A binder for this site on the PemK-like, MazF-like toxin from Mucilaginibacter faced a mixed chemical problem. The strands and loops there offered hydrophobic side chains alongside charged groups and exposed backbone, so burying the former risked stripping water from the latter without supplying new partners.

Target sequence: MSFKEGHIVALNFEMPNDGSYLEHPAVIISCDEVYSKDKCYVCVMISGTEQTDRFSFKLDSTMYEKPHIGKKSQVRCHLILYVLEKYILDLQPFNKLTPQAMERLIAHINDATFDAA

Starting minibinder, 80 residues: DKELREKLYRAAKVQFGFENFDNVSDESVDKFTDAVFTNPEVTIDLVREIFKDEDVTEEEIQIIFNMLKDMAEGYKKYNQ

Predicted structure:
Amino acid sequence: MSFKEGHIVALNFEMPNDGSYLEHPAVIISCDEVYSKDKCYVCVMISGTEQTDRFSFKLDSTMYEKPHIGKKSQVRCHLILYVLEKYILDLQPFNKLTPQAMERLIAHINDATFDAA
Amino acid sequence: DKELREKLYRAAKVQFGFENFDNVSDESVDKFTDAVFTNPEVTIDLVREIFKDEDVTEEEIQIIFNMLKDMAEGYKKYNQ
Repeated sequence: MSFKEGHIVALNFEMPNDGSYLEHPAVIISCDEVYSKDKCYVCVMISGTEQTDRFSFKLDSTMYEKPHIGKKSQVRCHLILYVLEKYILDLQPFNKLTPQAMERLIAHINDATFDAA
Repeated sequence: DKELREKLYRAAKVQFGFENFDNVSDESVDKFTDAVFTNPEVTIDLVREIFKDEDVTEEEIQIIFNMLKDMAEGYKKYNQ
């Protein structure tokens, strides 16, 4: 298993709304047992757009395990994907969200995407 | 493998976009990808040479170097 919860990966996947084919960054949100069981990951899309709505989780430079200069990135909390490992373009992880950032992200997904308390 | 090289080039493009290196030329990303395949011991001087014509800071060079090391490590493991 090459990837873990919090890793930022390059995905090659089909967009849900029009079938177009895109290469996009995503964050792995699934635990190790998901991979152990079915050799797959659950990911949430990252976007570089500035427009926000209730499904936006804004990323800043303090949220990464390694130095990251990027800005204007957000996690699109409603764009949750099941992916087989072979659709991850990276051979090895590069950067990762901190445990604190991941905790906040999961809370936002619950609040926004699933209407959970 | 030509398909693997293309895959890694696409991965590099995505990761560079995520790291906000969108203004780096496709040629420089191509050379970055080639370095993964041709140079088992990557150095920061190699990165400085590849990106010498780009408007990048020393902090950005260091991040790019870390990316190259990680991708080269992944390639080594993948090919044995």

All structures and effects described here came from computation, not from experiment. The binder met the target mainly through helices 1 and 4. Each variant was built on the best design so far, called the reference, and every mutation was in the binder.

With Leu8Phe and Phe18Ile, predicted binding weakened. In helix 1, Phe18 had nestled among target Ile8, Pro25, Ile46, Tyr64 and His68. The smaller isoleucine packed only against Pro25, though its backbone hydrogen-bonded to His68. Binder position 8 also lost target Leu91, so either mutation could have contributed.

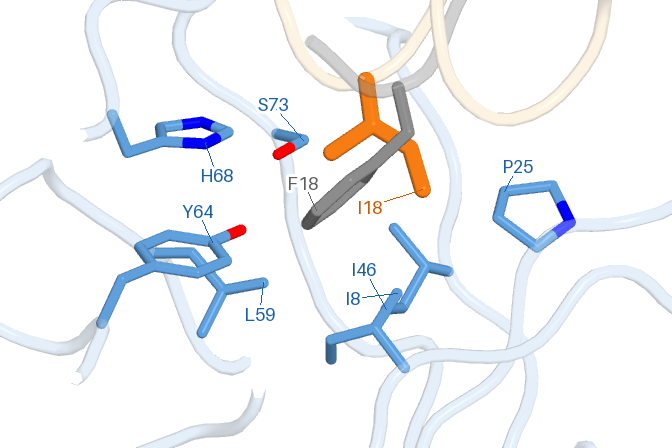
Phe18Ile, with the old side chain gray, the new one orange, and target residues including Ile8, Pro25 and His68 blue. Here and below, any dashes link polar atoms that lie close in one sampled model; a bond that most other predictions lack is treated as absent in the text.

Predicted affinity after Lys7Met, Glu59Tyr and Ile63Leu was greatly reduced. Binder Lys7 had rested on target Leu89, while Glu59 and Ile63 in helix 4 had met target Ile69. The variant could not be placed reliably, leaving no new contacts to explain the loss.

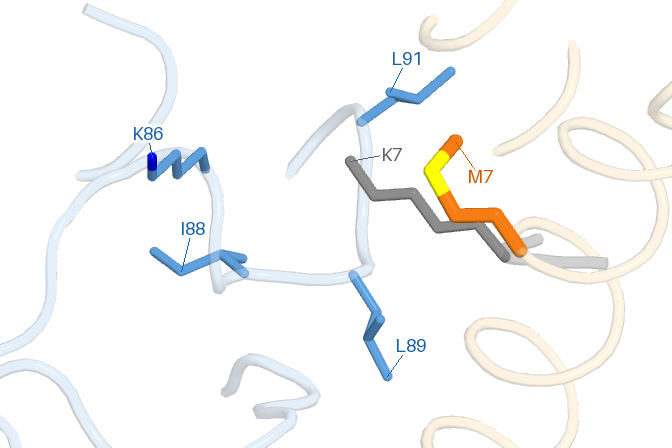
Lys7Met, overlaid on the reference pose, near target Lys86, Ile88, Leu89 and Leu91.

The set Phe18Tyr, Gly74Tyr and Tyr78Met was predicted to fall far short of the reference. It added a hydroxyl to a ring in largely nonpolar surroundings and reshaped helix 4 beside target Leu91 and Gln92. Crowding was plausible, but no dependable binding geometry emerged to confirm it.

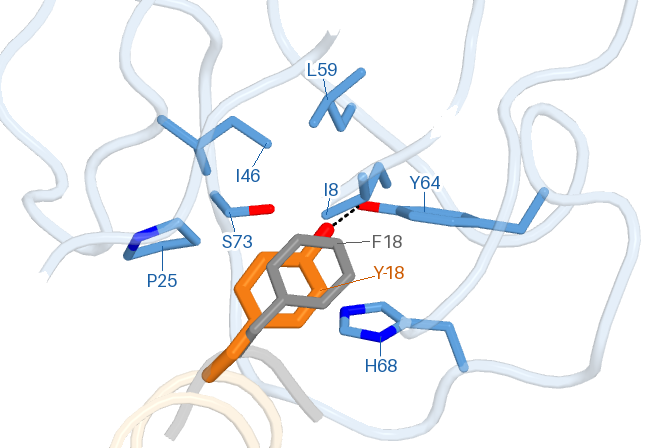
Phe18Tyr among target Ile8, Pro25, Ile46, Tyr64 and His68.

The Asn20Asp, Asp30Lys and Phe65Tyr variant was modelled as an improved binder and became the reference. Asp20, in a binder loop, stayed against target Gly70 and added hydrogen bonds to the backbone of Lys71 and Lys72. Carboxylates accept such bonds well, making this a likely contributor, although the other mutations, which made no lasting target contact, could have acted indirectly. Binder Phe18 also gained target Ser73, and binder Phe21 reached target Ile69.

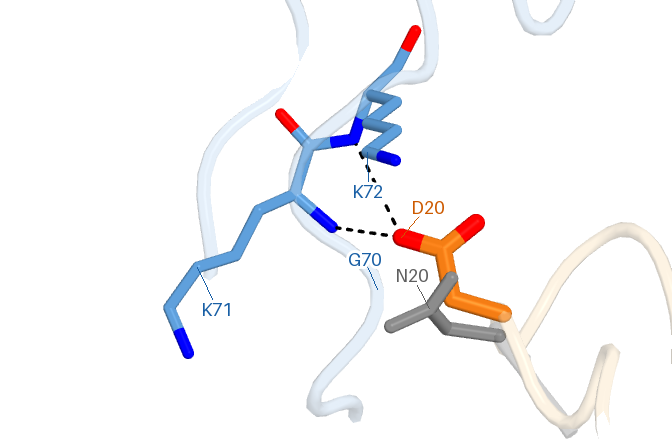
Asn20Asp beside target Gly70, Lys71 and Lys72.

Once Glu19Tyr and Ile63Ser were introduced, the target was expected to find the binder a much looser partner. Tyr19, ending helix 1, traded a hydrogen bond to target His68 for one to Asn95. Binder Ser63 lost target Pro67 and only grazed Ile69, probably being too small and polar to cover them.

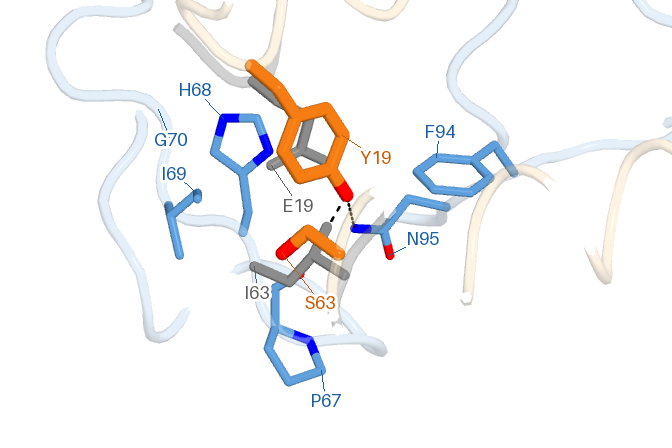
Glu19Tyr and Ile63Ser near target Pro67, His68, Ile69 and Asn95.

With Leu8Met, Asp20Gln and Ile63Leu, computed binding weakened sharply. Binder positions 8 and 63 kept their partners, but the longer, neutral Gln20 lost the hydrogen bonds to the backbone of target Lys71 and Lys72, suggesting that those bonds mattered.

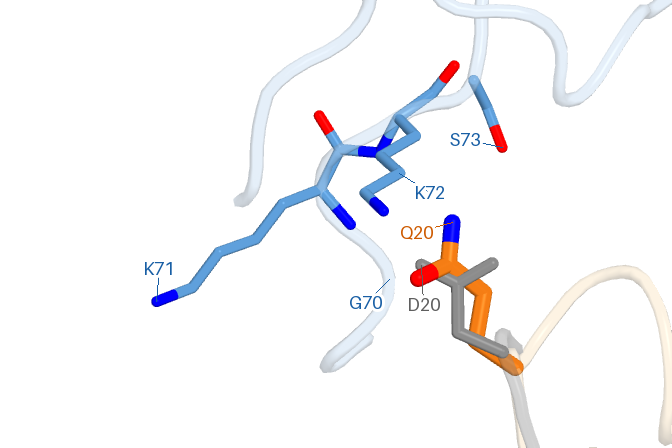
Asp20Gln beside target Gly70, Lys71, Lys72 and Ser73.

Modelled affinity after Asn23Gly, Asn39Ser and Ile63Phe improved, and all three were carried forward. Binder Phe63 kept target Pro67 and Ile69 and added His68, suggesting that a broad ring covered this loop better. The other mutations lay in loops without persistent target contact, though their effects were not isolated. The gain came despite binder Gln15 losing its hydrogen bonds to target Ile8 and Asp90.

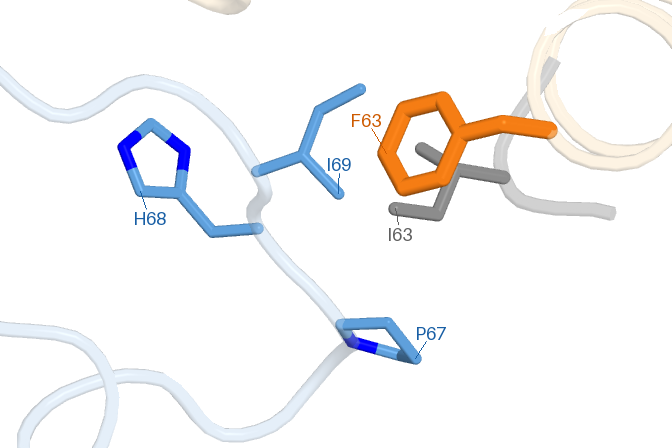
Ile63Phe against target Pro67, His68 and Ile69.

The pair Glu19Asp and Tyr75Arg was predicted to underperform the reference badly. Binder Glu19 had hydrogen-bonded to target His68 and the backbone of Ile69 and Gly70, while binder Tyr75 had leaned on target Leu91. Aspartate may have been too short and arginine too polar, but the modelled complex was too uncertain to tell.

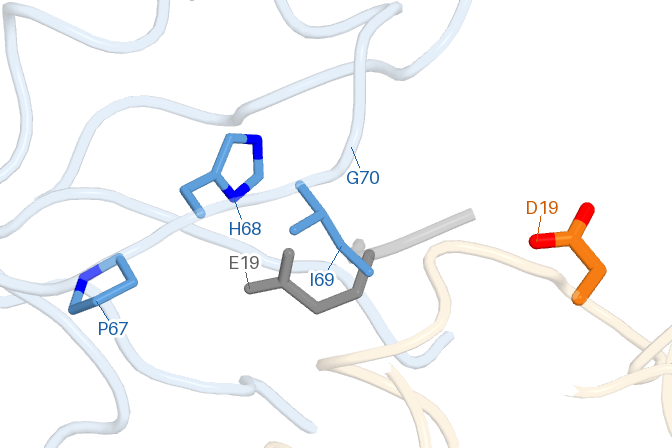
Glu19Asp, overlaid on the reference pose, near target Pro67, His68, Ile69 and Gly70.

For Glu19Met with Phe21Leu, the computed verdict was a better binder, which became the reference. Binder Met19 gave up glutamate's hydrogen bonds and lay against target Ile69 and Phe94, plausible partners for a flexible nonpolar chain. Binder Leu21 lost its predecessor's contact with target Ile69. New hydrogen bonds joined binder Lys7 to the target Lys86 backbone, and the binder Phe18 backbone to target His68. Neither mutation could be credited alone.

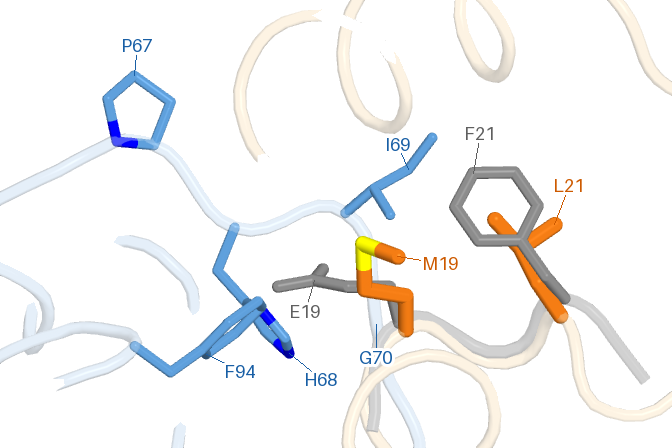
Glu19Met and Phe21Leu near target His68, Ile69 and Phe94.

Given Val14Tyr, Gln15Glu and Phe18Trp, the binder was expected to be a far looser partner. Binder Val14 had fitted against target Ala10, Glu23, His24 and Pro25. Enlarging both it and binder Phe18 may have overfilled the site, and Glu15 may have repelled target Asp90, but no trustworthy arrangement was found.

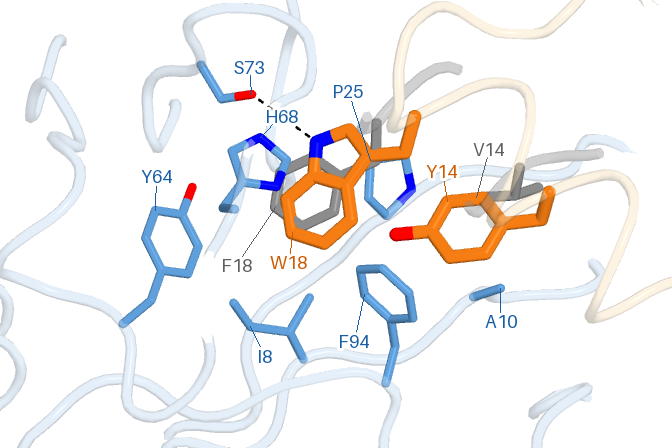
Phe18Trp and Val14Tyr among target Ile8, Ala10, Pro25, Tyr64 and Phe94.

With Leu4Phe, Glu60Ser and Phe63Met, predicted binding fell steeply. Binder Phe4 still met target Leu91, but in helix 4, Ser60 scarcely reached target Ile69 and Met63 lost target His68. Thinner coverage of that loop was a likely cause.

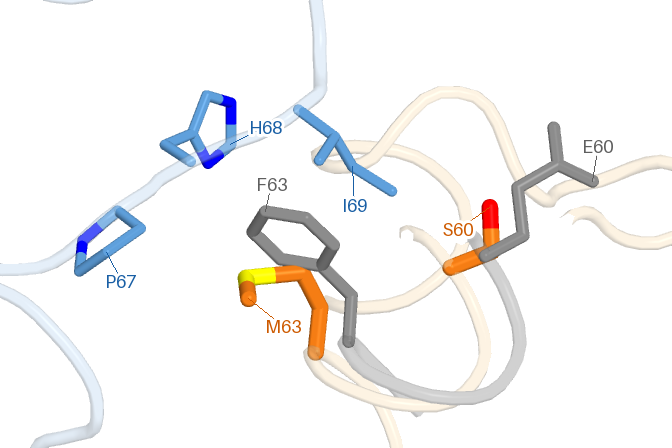
Phe63Met and Glu60Ser beside target Pro67, His68 and Ile69.

Computed affinity after Arg10Tyr, Val14Arg and Met19Ile was much lower. Binder position 10 lost its salt bridge to target Glu23 and its packing against Leu89. Binder Arg14 formed salt bridges to target Glu23 and Asp90 but abandoned valine's packing site, and binder Ile19 lost target Phe94. The new charge pairs apparently could not repay these losses.

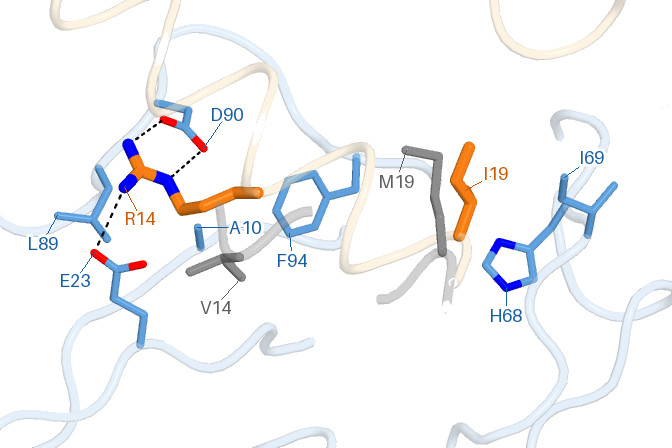
Val14Arg and Met19Ile near target Glu23, Ile69, Asp90 and Phe94.

The set Gln15Arg, Met19Ile and Glu60Leu was predicted to trail the reference. Binder Arg15 gained a salt bridge to target Asp90 and a hydrogen bond to the Gln92 backbone, while the other mutated positions kept their partners. However, binder Glu59 lost target Ile69 and binder Phe63 lost target Pro67. These mixed changes did not clearly explain the decline.

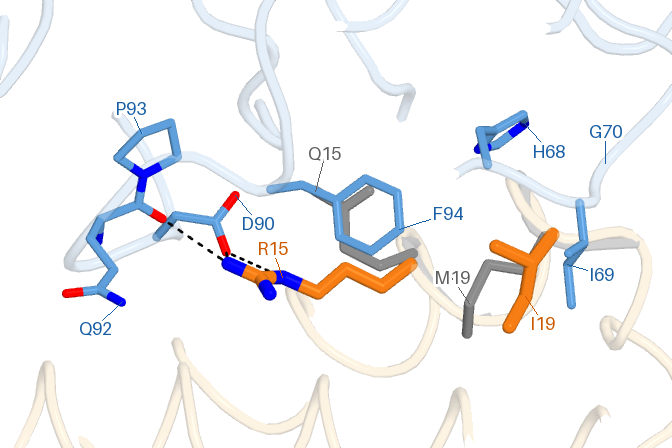
Gln15Arg and Met19Ile near target Ile69, Asp90, Gln92 and Phe94.

The Asp20Arg and Lys77Arg variant was modelled as a roughly equivalent binder and was not kept. Binder Arg20 hydrogen-bonded to the backbone of target Gly48, Lys71 and Lys72, while binder position 77 lost only a marginal contact with target Gln92. Tolerance of the charge reversal suggested that bonding to backbone mattered more here than the sign of the charge.

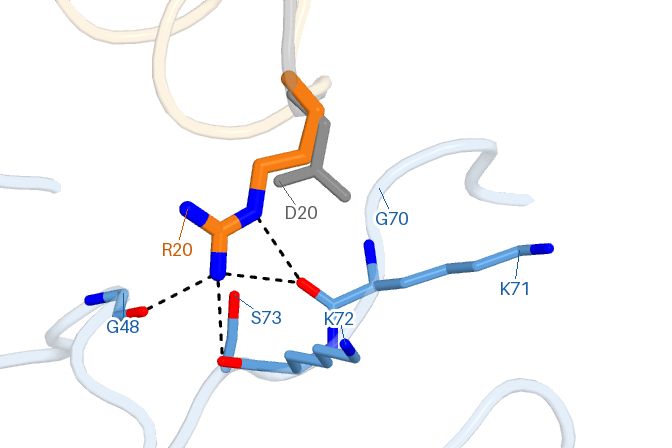
Asp20Arg beside target Gly48, Gly70, Lys71 and Lys72.

With Phe18Arg and Tyr78Trp built in, the target was expected to hold the binder far more loosely. Binder Arg18 made hydrogen bonds to target His68 and Ser73, but retained only Ile8 of the ring's packing partners. Binder Trp78 stayed on target Leu91, so placing a charge in the nonpolar pocket seemed the likelier cost.

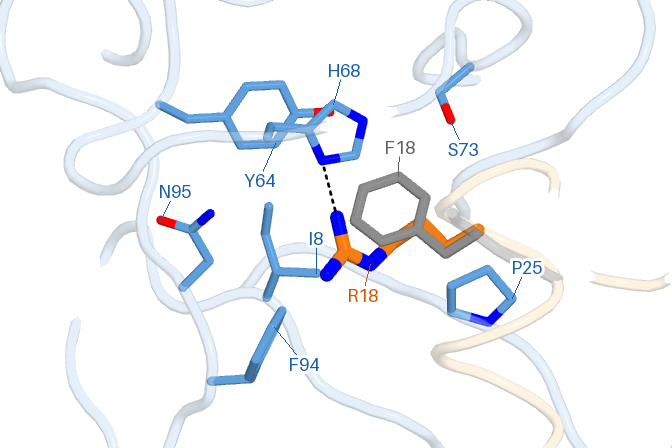
Phe18Arg among target Ile8, Pro25, His68, Ser73 and Phe94.

With Phe63Leu and Gly74Asp, modelled binding weakened greatly. Binder Leu63 lost target His68, while binder Asp74 pressed against target Leu91 and Gln92, and binder Asp70 and Tyr75 lost contacts with that same stretch. Both the missing ring and a carboxylate beside leucine could have hurt.

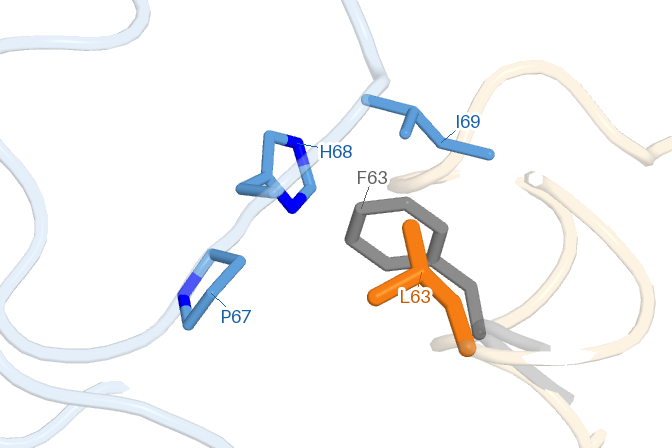
Phe63Leu against target Pro67, His68 and Ile69.

Predicted affinity after Gln15Ile, Met19Glu and Phe63Ile dropped markedly. Binder Ile15 kept target Phe94, and binder Glu19 recovered its earlier hydrogen bonds but left Phe94. Binder Ile63 lost target His68, and binder Phe18 lost its backbone bond to that residue. The result was consistent with packing outweighing glutamate's polar contacts here.

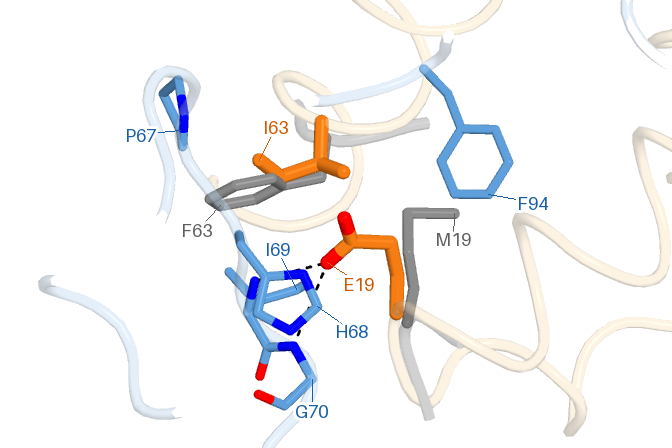
Met19Glu and Phe63Ile near target Pro67, His68, Ile69, Gly70 and Phe94.

The best design was the reference established by Glu19Met and Phe21Leu, which also carried Asn20Asp, Asn23Gly, Asp30Lys, Asn39Ser, Ile63Phe and Phe65Tyr. It was predicted to bind far better than the starting design, with a confidently modelled interface.

Final sequence: DKELREKLYRAAKVQFGFMDLDGVSDESVKKFTDAVFTSPEVTIDLVREIFKDEDVTEEEIQFIYNMLKDMAEGYKKYNQ

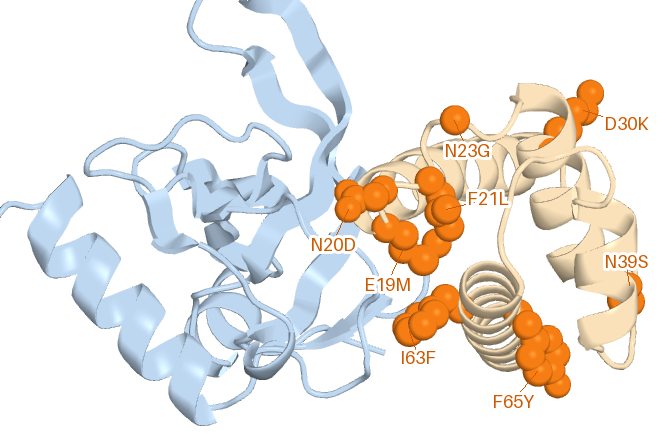
The final complex, with the target pale blue, the binder pale orange, and side chains differing from the start as orange spheres.

Because mutations came in groups, preferences at single positions remained inferences. On helix 1, the predictions favored phenylalanine at 18 in the pocket around target Ile8, Pro25 and Tyr64, a compact valine at 14, arginine at 10 opposite target Glu23, and methionine at 19 against target Ile69 and Phe94. Along the target loop from Pro67 to Lys72, they favored phenylalanine at binder position 63 and a side chain at 20 able to hydrogen-bond to backbone, as aspartate and arginine did. They disfavored variants that resized or added polarity to binder Phe18, enlarged Val14, removed the ring at 63, or put charges at 74 or 75 beside target Leu91, and they did not reward new salt bridges gained at the expense of packing.